# Substitutions in a minibinder against a DUF1541 protein

The binder covered a patch of strands and neighbouring loops on the DUF1541 domain-containing protein of *Melissococcus plutonius*. This surface mixed hydrophobic side chains with polar groups and exposed backbone.

Target sequence: MGKLKVGDQVILKADHMPGMKGAKASIIAAKLSNVYQITYTPTNGDSQVTHHKWIIQEEIRKAPKENYLLPSGYEFTCLATHMPHMYLSKAIIENGRFDIAYQVVYEPVNGGGKLMQHKWFIDEEFDMPK

Starting 90-residue binder: MSGEELYEEMRKEVKSFYDLLSKLGLAAKQTEEQLIELNAQQLVNEFGAERVRKVLKEVFGIDVPEEDEEKFKEVLKKMVGEIYVELIKN

Here is the predicted structure of the unmutated complex.
Amino acid sequence: MGKLKVGDQVILKADHMPGMKGAKASIIAAKLSNVYQITYTPTNGDSQVTHHKWIIQEEIRKAPKENYLLPSGYEFTCLATHMPHMYLSKAIIENGRFDIAYQVVYEPVNGGGKLMQHKWFIDEEFDMPK
Amino acid sequence: MSGEELYEEMRKEVKSFYDLLSKLGLAAKQTEEQLIELNAQQLVNEFGAERVRKVLKEVFGIDVPEEDEEKFKEVLKKMVGEIYVELIKN
């Protein structure tokens, strides 16, 4: 599995959003950071969301230095906007690791050709095109 | 960075992202509204919601409540729409 660059095409294995699994996607950004799986409490009062993958160090309010891996159980205010009602949510680190985080533009399966964006992915969440 | 300096960087990002989508053959199948939505999301992705809010306040005089995601998206799309007309559609 080689490093991906902006413009590379992949197939999404993840199913975070409608039509995502199996969709063709293009890499539009790659960032070396700490990537975290989190639990967060949506700001609208919806039930807590667990096992959300992935947010990066830069999306944690008042995080220590960029390369300091935050431990499981660390509580923070989330600055990410990946999902509805995530911005400014109370969140907790479940686990994390140093990795490359990717942002993609993809065409959802059966989505009528409309492009969508999503972040963040790690390369394990991609199938490589032939 | 001041709001005005950030705004100039955001204008560059809108143009650059559109050029990337065009280079990859992705822009031609999107409507203008879809491209504006993609670019609005890209500004938040690249600069973060806090810097976008700073520009909206300092350059456009618009305070968006932090909890009001719908108003944030609406105002941001309007800002991006103006950038799109100026730099892309011209």

All structures and binding outcomes here were computed rather than measured.

Initially, binder helix 1 lay against target Ile28 and Val105, the following loop and helix 2 ran along target Gly113 to Lys119, and helix 3 reached target Tyr87. Each mutant was compared with the parent sequence, meaning the best design so far.

## Serine in place of Leu24, asparagine in place of Gln30, methionine in place of Glu50

In simulations, this mutant was predicted to bind less favorably than the parent sequence. The binder shifted, and its residue 24 moved from target Gly7 to Ile28. The shorter Asn30 lost glutamine's hydrogen bonds to the target backbone at Gly113 and Leu115, while uncharged Met50 lost a salt bridge to target Arg61. The three effects could not be separated.

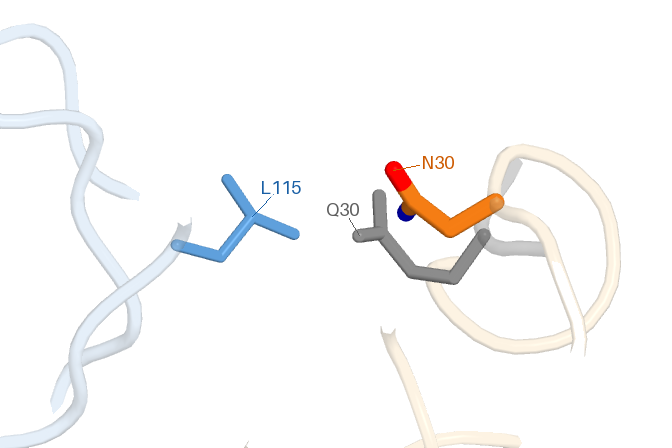
Asparagine (orange) in place of Gln30 (gray) near target Leu115 (blue), with the old binder laid onto the new pose. Each close-up shows one of several predicted models, with close polar atoms joined by dashes; the discussion ignores those that don't recur across predictions.

## Arginine in place of Leu20

This helix 1 substitution greatly weakened predicted binding. Leucine had rested against target Ile28, whereas arginine hydrogen-bonded to its backbone, and binder Glu37 lost its salt bridge to target Lys114. A polar bond apparently could not replace hydrophobic packing.

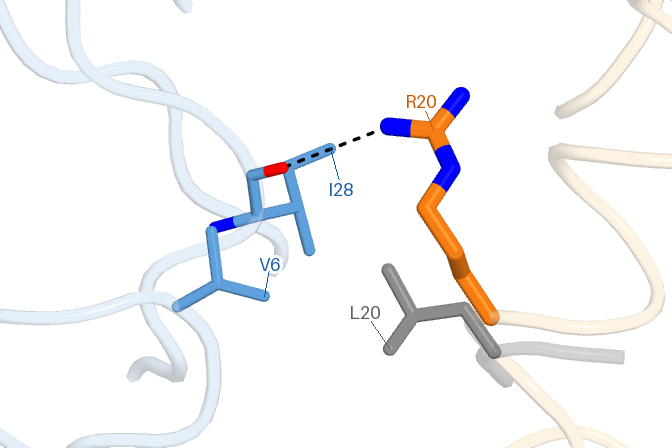
Arginine in place of Leu20, with target Val6 and Ile28.

## Tryptophan in place of Ala49

For this helix 3 mutant, predicted binding strength grew. Alanine had touched target Tyr87; tryptophan lay against Pro84 in the same loop, probably burying more nonpolar surface. The mutant became the parent sequence.

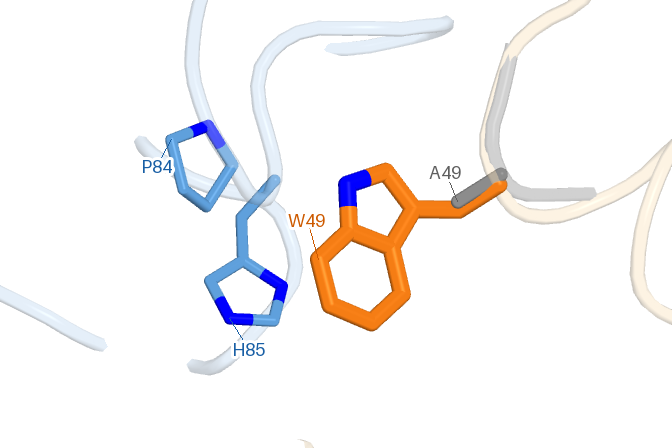
Tryptophan in place of Ala49, with target Pro84 and His85 and the old binder superimposed on the new pose.

## Histidine in place of Gln30

In the modelled complex, this loop mutant was expected to bind less favorably. Histidine kept the hydrogen bond to target Gly113 and added one to Glu107, but lost the one to the Leu115 backbone. Binder Glu37 also lost its salt bridge, and the losses may have outweighed the gains.

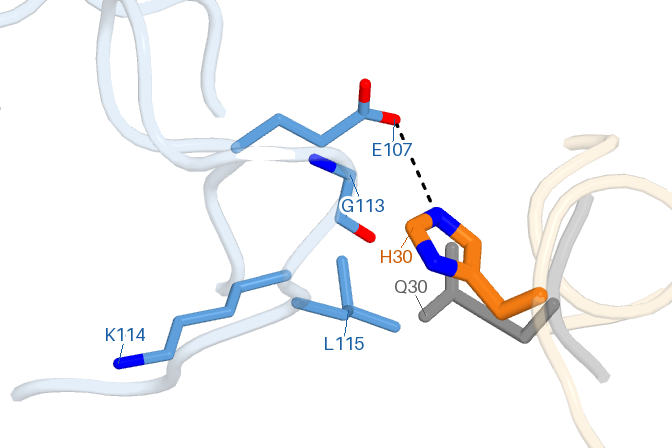
Histidine in place of Gln30, with target Glu107, Gly113, Lys114 and Leu115.

## Tyrosine in place of Leu26, glutamate in place of Gln30, histidine in place of Leu38

These loop and helix 2 substitutions sharply weakened predicted binding. Tyr26 gained a hydrogen bond to target Ser26, but Glu30, lacking an amide donor, lost both bonds to the target backbone. His38 bonded to the backbone of target Leu115 but gave up packing against Met116 and Gln117. Either loss could have contributed.

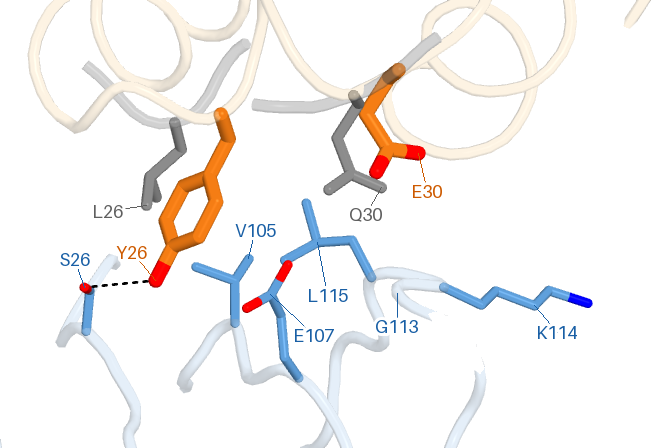
Tyrosine in place of Leu26 and glutamate in place of Gln30, with target Ser26, Val105, Glu107 and Leu115.

## Glutamate in place of Leu20

For this mutant, computed binding strength fell steeply. Glutamate only grazed target Val6 and Ile28, losing leucine's packing. Both charges had now fared poorly, suggesting that this patch needed a nonpolar partner.

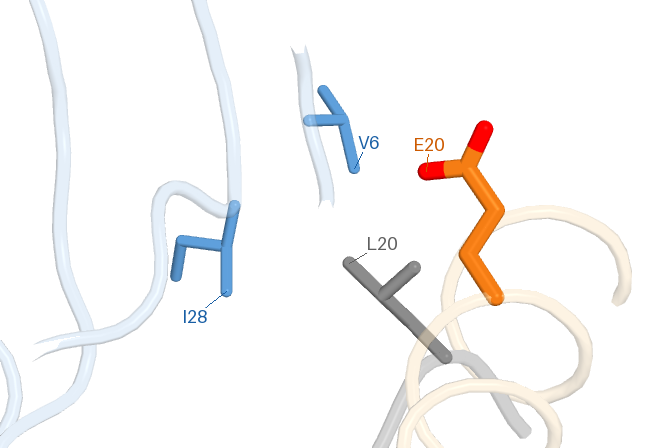
Glutamate in place of Leu20, with target Val6 and Ile28.

## Tryptophan in place of Gln30

In simulations, this mutant was predicted to bind far less favorably. Tryptophan touched target Val105 and Leu115 without reproducing glutamine's hydrogen bonds. Binder Leu26 lost contact with those same residues, perhaps crowded out by the ring.

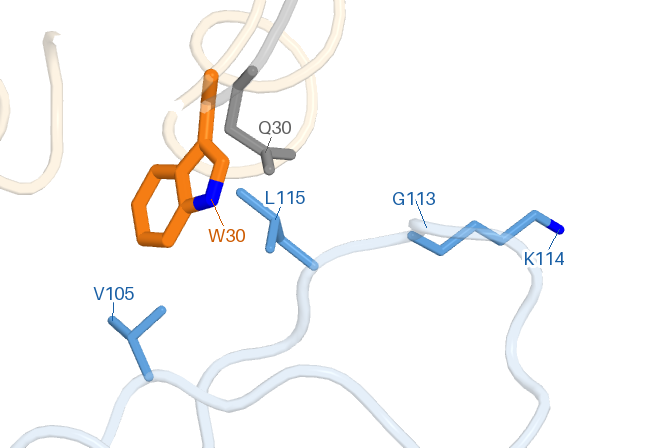
Tryptophan in place of Gln30, with target Val105, Gly113, Lys114 and Leu115.

## Serine in place of Trp49

This helix 3 substitution weakened predicted binding. Small, polar serine lost the packing against target Pro84 and found no lasting replacement, consistent with a preference for nonpolar bulk here.

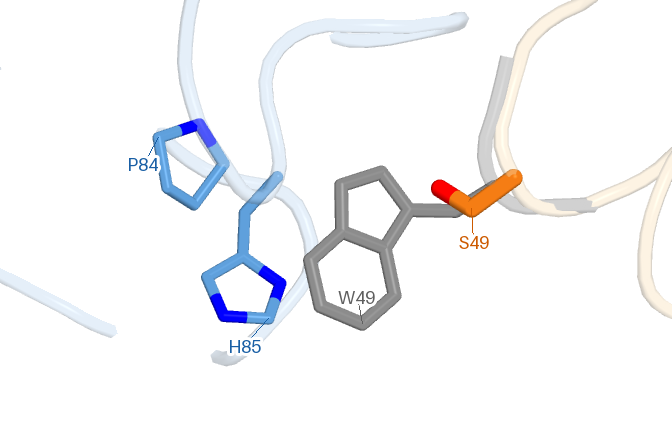
Serine in place of Trp49, with target Pro84 and His85.

## Tyrosine in place of Phe17

For this helix 1 mutant, expected binding strength shrank. The ring stayed on target Ile28, and tyrosine added a hydrogen bond to target Gln117. However, other binder residues lost contacts with target Val105, Lys114 and Met116, possibly the price of accommodating the hydroxyl.

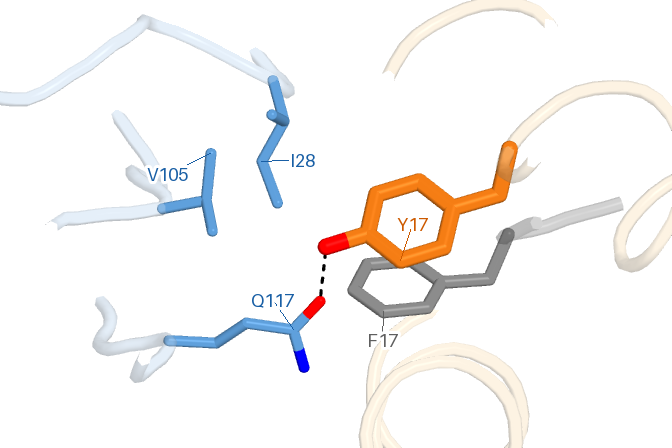
Tyrosine in place of Phe17, with target Ile28, Val105 and Gln117.

## Aspartate in place of Glu37, tyrosine in place of Leu38, leucine in place of Gln41

Modelled binding was far less favorable for this helix 2 mutant. The shorter Asp37 lost the salt bridge to target Lys114, Tyr38 stopped packing against target Met116 and Gln117, and Leu41 lost a hydrogen bond to the latter's backbone. The binder also shifted, and no single cause was isolated.

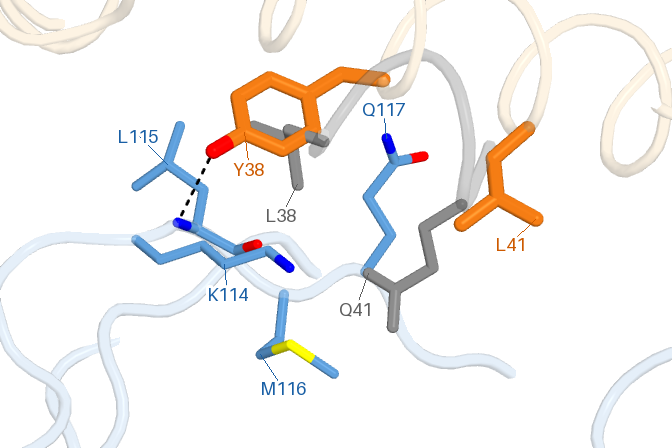
Tyrosine in place of Leu38 and leucine in place of Gln41, with target Lys114 through Gln117.

## Leucine in place of Phe17, phenylalanine in place of Leu24, asparagine in place of Gln30

These helix 1 and loop substitutions greatly weakened predicted binding. The original residues had engaged target Ile28, Gly7 and Gly113 to Leu115, respectively. The mutant could not be placed reliably, so its contacts offered no explanation.

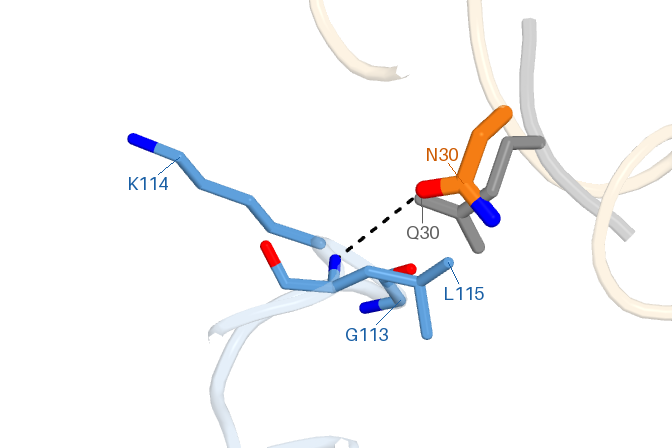
Asparagine in place of Gln30, with target Gly113, Lys114 and Leu115.

## Methionine in place of Trp49

For this mutant, predicted binding strength rose. Where tryptophan had met target Pro84, methionine nestled against target Thr81 and Tyr87, and binder Val44 also gained contact with Thr81. A flexible nonpolar chain probably fitted this loop better than a rigid ring. This became the parent sequence.

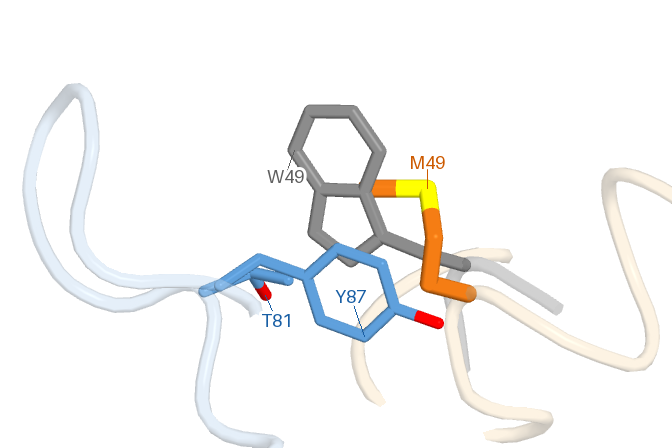
Methionine in place of Trp49, with target Thr81 and Tyr87 and the old binder superimposed on the new pose.

## Asparagine in place of Gln42

In simulations, this helix 2 mutant was predicted to bind less favorably. Glutamine had hydrogen-bonded to target Gln103. Asparagine, one methylene shorter, only brushed it, suggesting that reach mattered.

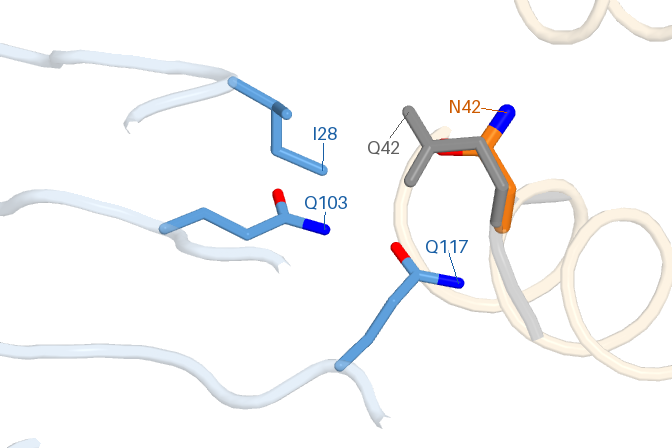
Asparagine in place of Gln42, with target Ile28, Gln103 and Gln117.

## Glycine in place of Asn45

This helix 2 substitution weakened computed binding. The binder backbone still hydrogen-bonded to target Lys119, but packing against that lysine disappeared. Glycine's flexibility may also have loosened the helix.

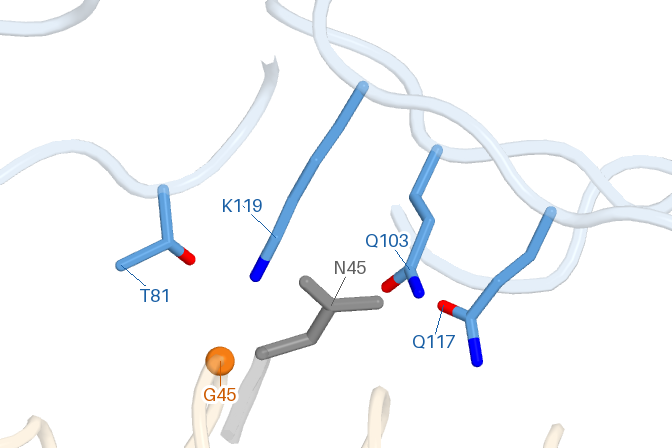
Glycine in place of Asn45, with target Thr81, Gln103, Gln117 and Lys119.

## Lysine in place of Pro65

For this loop mutant, predicted binding strength declined. Neither residue consistently touched the target, so contacts did not explain the result.

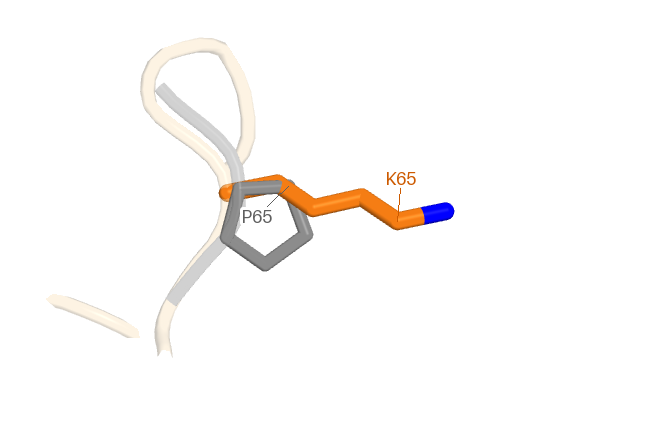
Lysine in place of Pro65, with no target residue close enough to draw.

## Leucine in place of Phe17

In the modelled complex, this mutant was expected to bind far less favorably. Phenylalanine had spanned target Ile28, Val105 and Gln117, whereas leucine scarcely reached Ile28. Hydrophobicity alone seemed insufficient without the ring's size and shape.

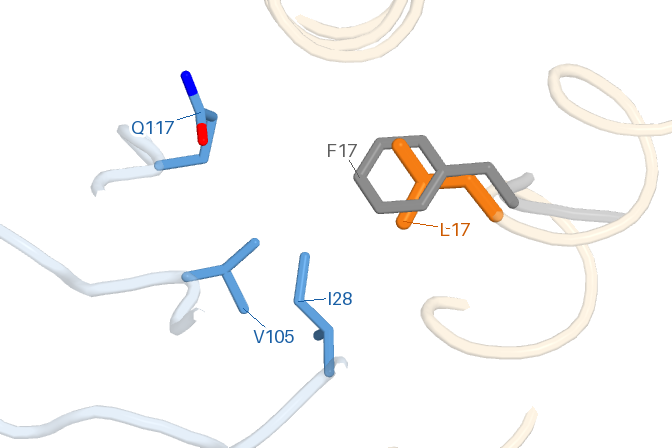
Leucine in place of Phe17, with target Ile28, Val105 and Gln117.

## Histidine in place of Gln30, asparagine in place of Gln34, glutamine in place of Glu46

These loop and helix 2 substitutions strengthened predicted binding and were kept. His30 again traded a hydrogen bond with the target's Leu115 backbone for one with Glu107. Gln34 had only skimmed target Lys114, but Asn34 packed against target Leu115 and bonded to its backbone. Binder residue 46 made no lasting contact in either form, while binder Gln41 and Asn45 gained hydrogen bonds to target Gln117.

Histidine alone had fared worse in an earlier parent sequence. Asn34 plausibly supplied the missing backbone bond, although no mutant isolated its contribution.

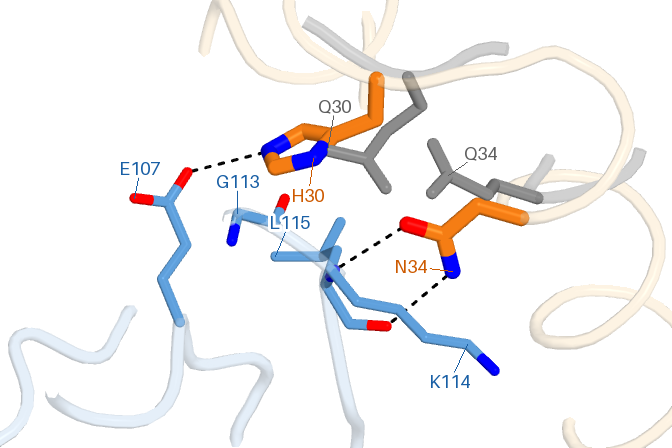
Histidine in place of Gln30 and asparagine in place of Gln34, with target Glu107, Gly113, Lys114 and Leu115.

## What this target wants from a binder

The best design carried His30, Asn34, Gln46 and Met49, and was predicted to bind far better than the starting binder, with a confidently modelled interface.

Final sequence: MSGEELYEEMRKEVKSFYDLLSKLGLAAKHTEENLIELNAQQLVNQFGMERVRKVLKEVFGIDVPEEDEEKFKEVLKKMVGEIYVELIKN

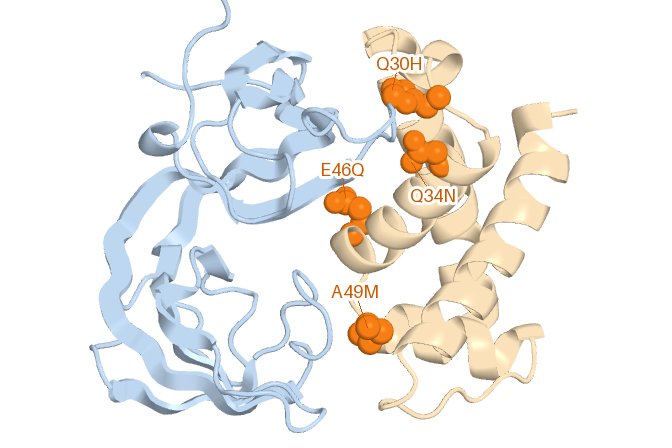
The final complex, with the target pale blue, the binder pale orange and side chains differing from the start as orange spheres.

The predictions favored nonpolar binder side chains at two sites: phenylalanine at 17 and leucine at 20 over target Ile28, and flexible methionine at 49 against target Tyr87.

Elsewhere they favored polar side chains of suitable reach: binder His30 together with Asn34 along the target's Gly113 to Leu115 backbone, Gln42 at target Gln103, and Asn45 at target Lys119. Binder Leu38 and the salt bridge from Glu37 to target Lys114 were also retained, though those positions were changed only in combinations.

The predictions disfavored charge at binder position 20, leucine or tyrosine at 17, tryptophan or histidine alone at 30, shorter side chains at 42, 45 and 49, and lysine at 65. They also argued against gaining a hydrogen bond at the expense of established packing.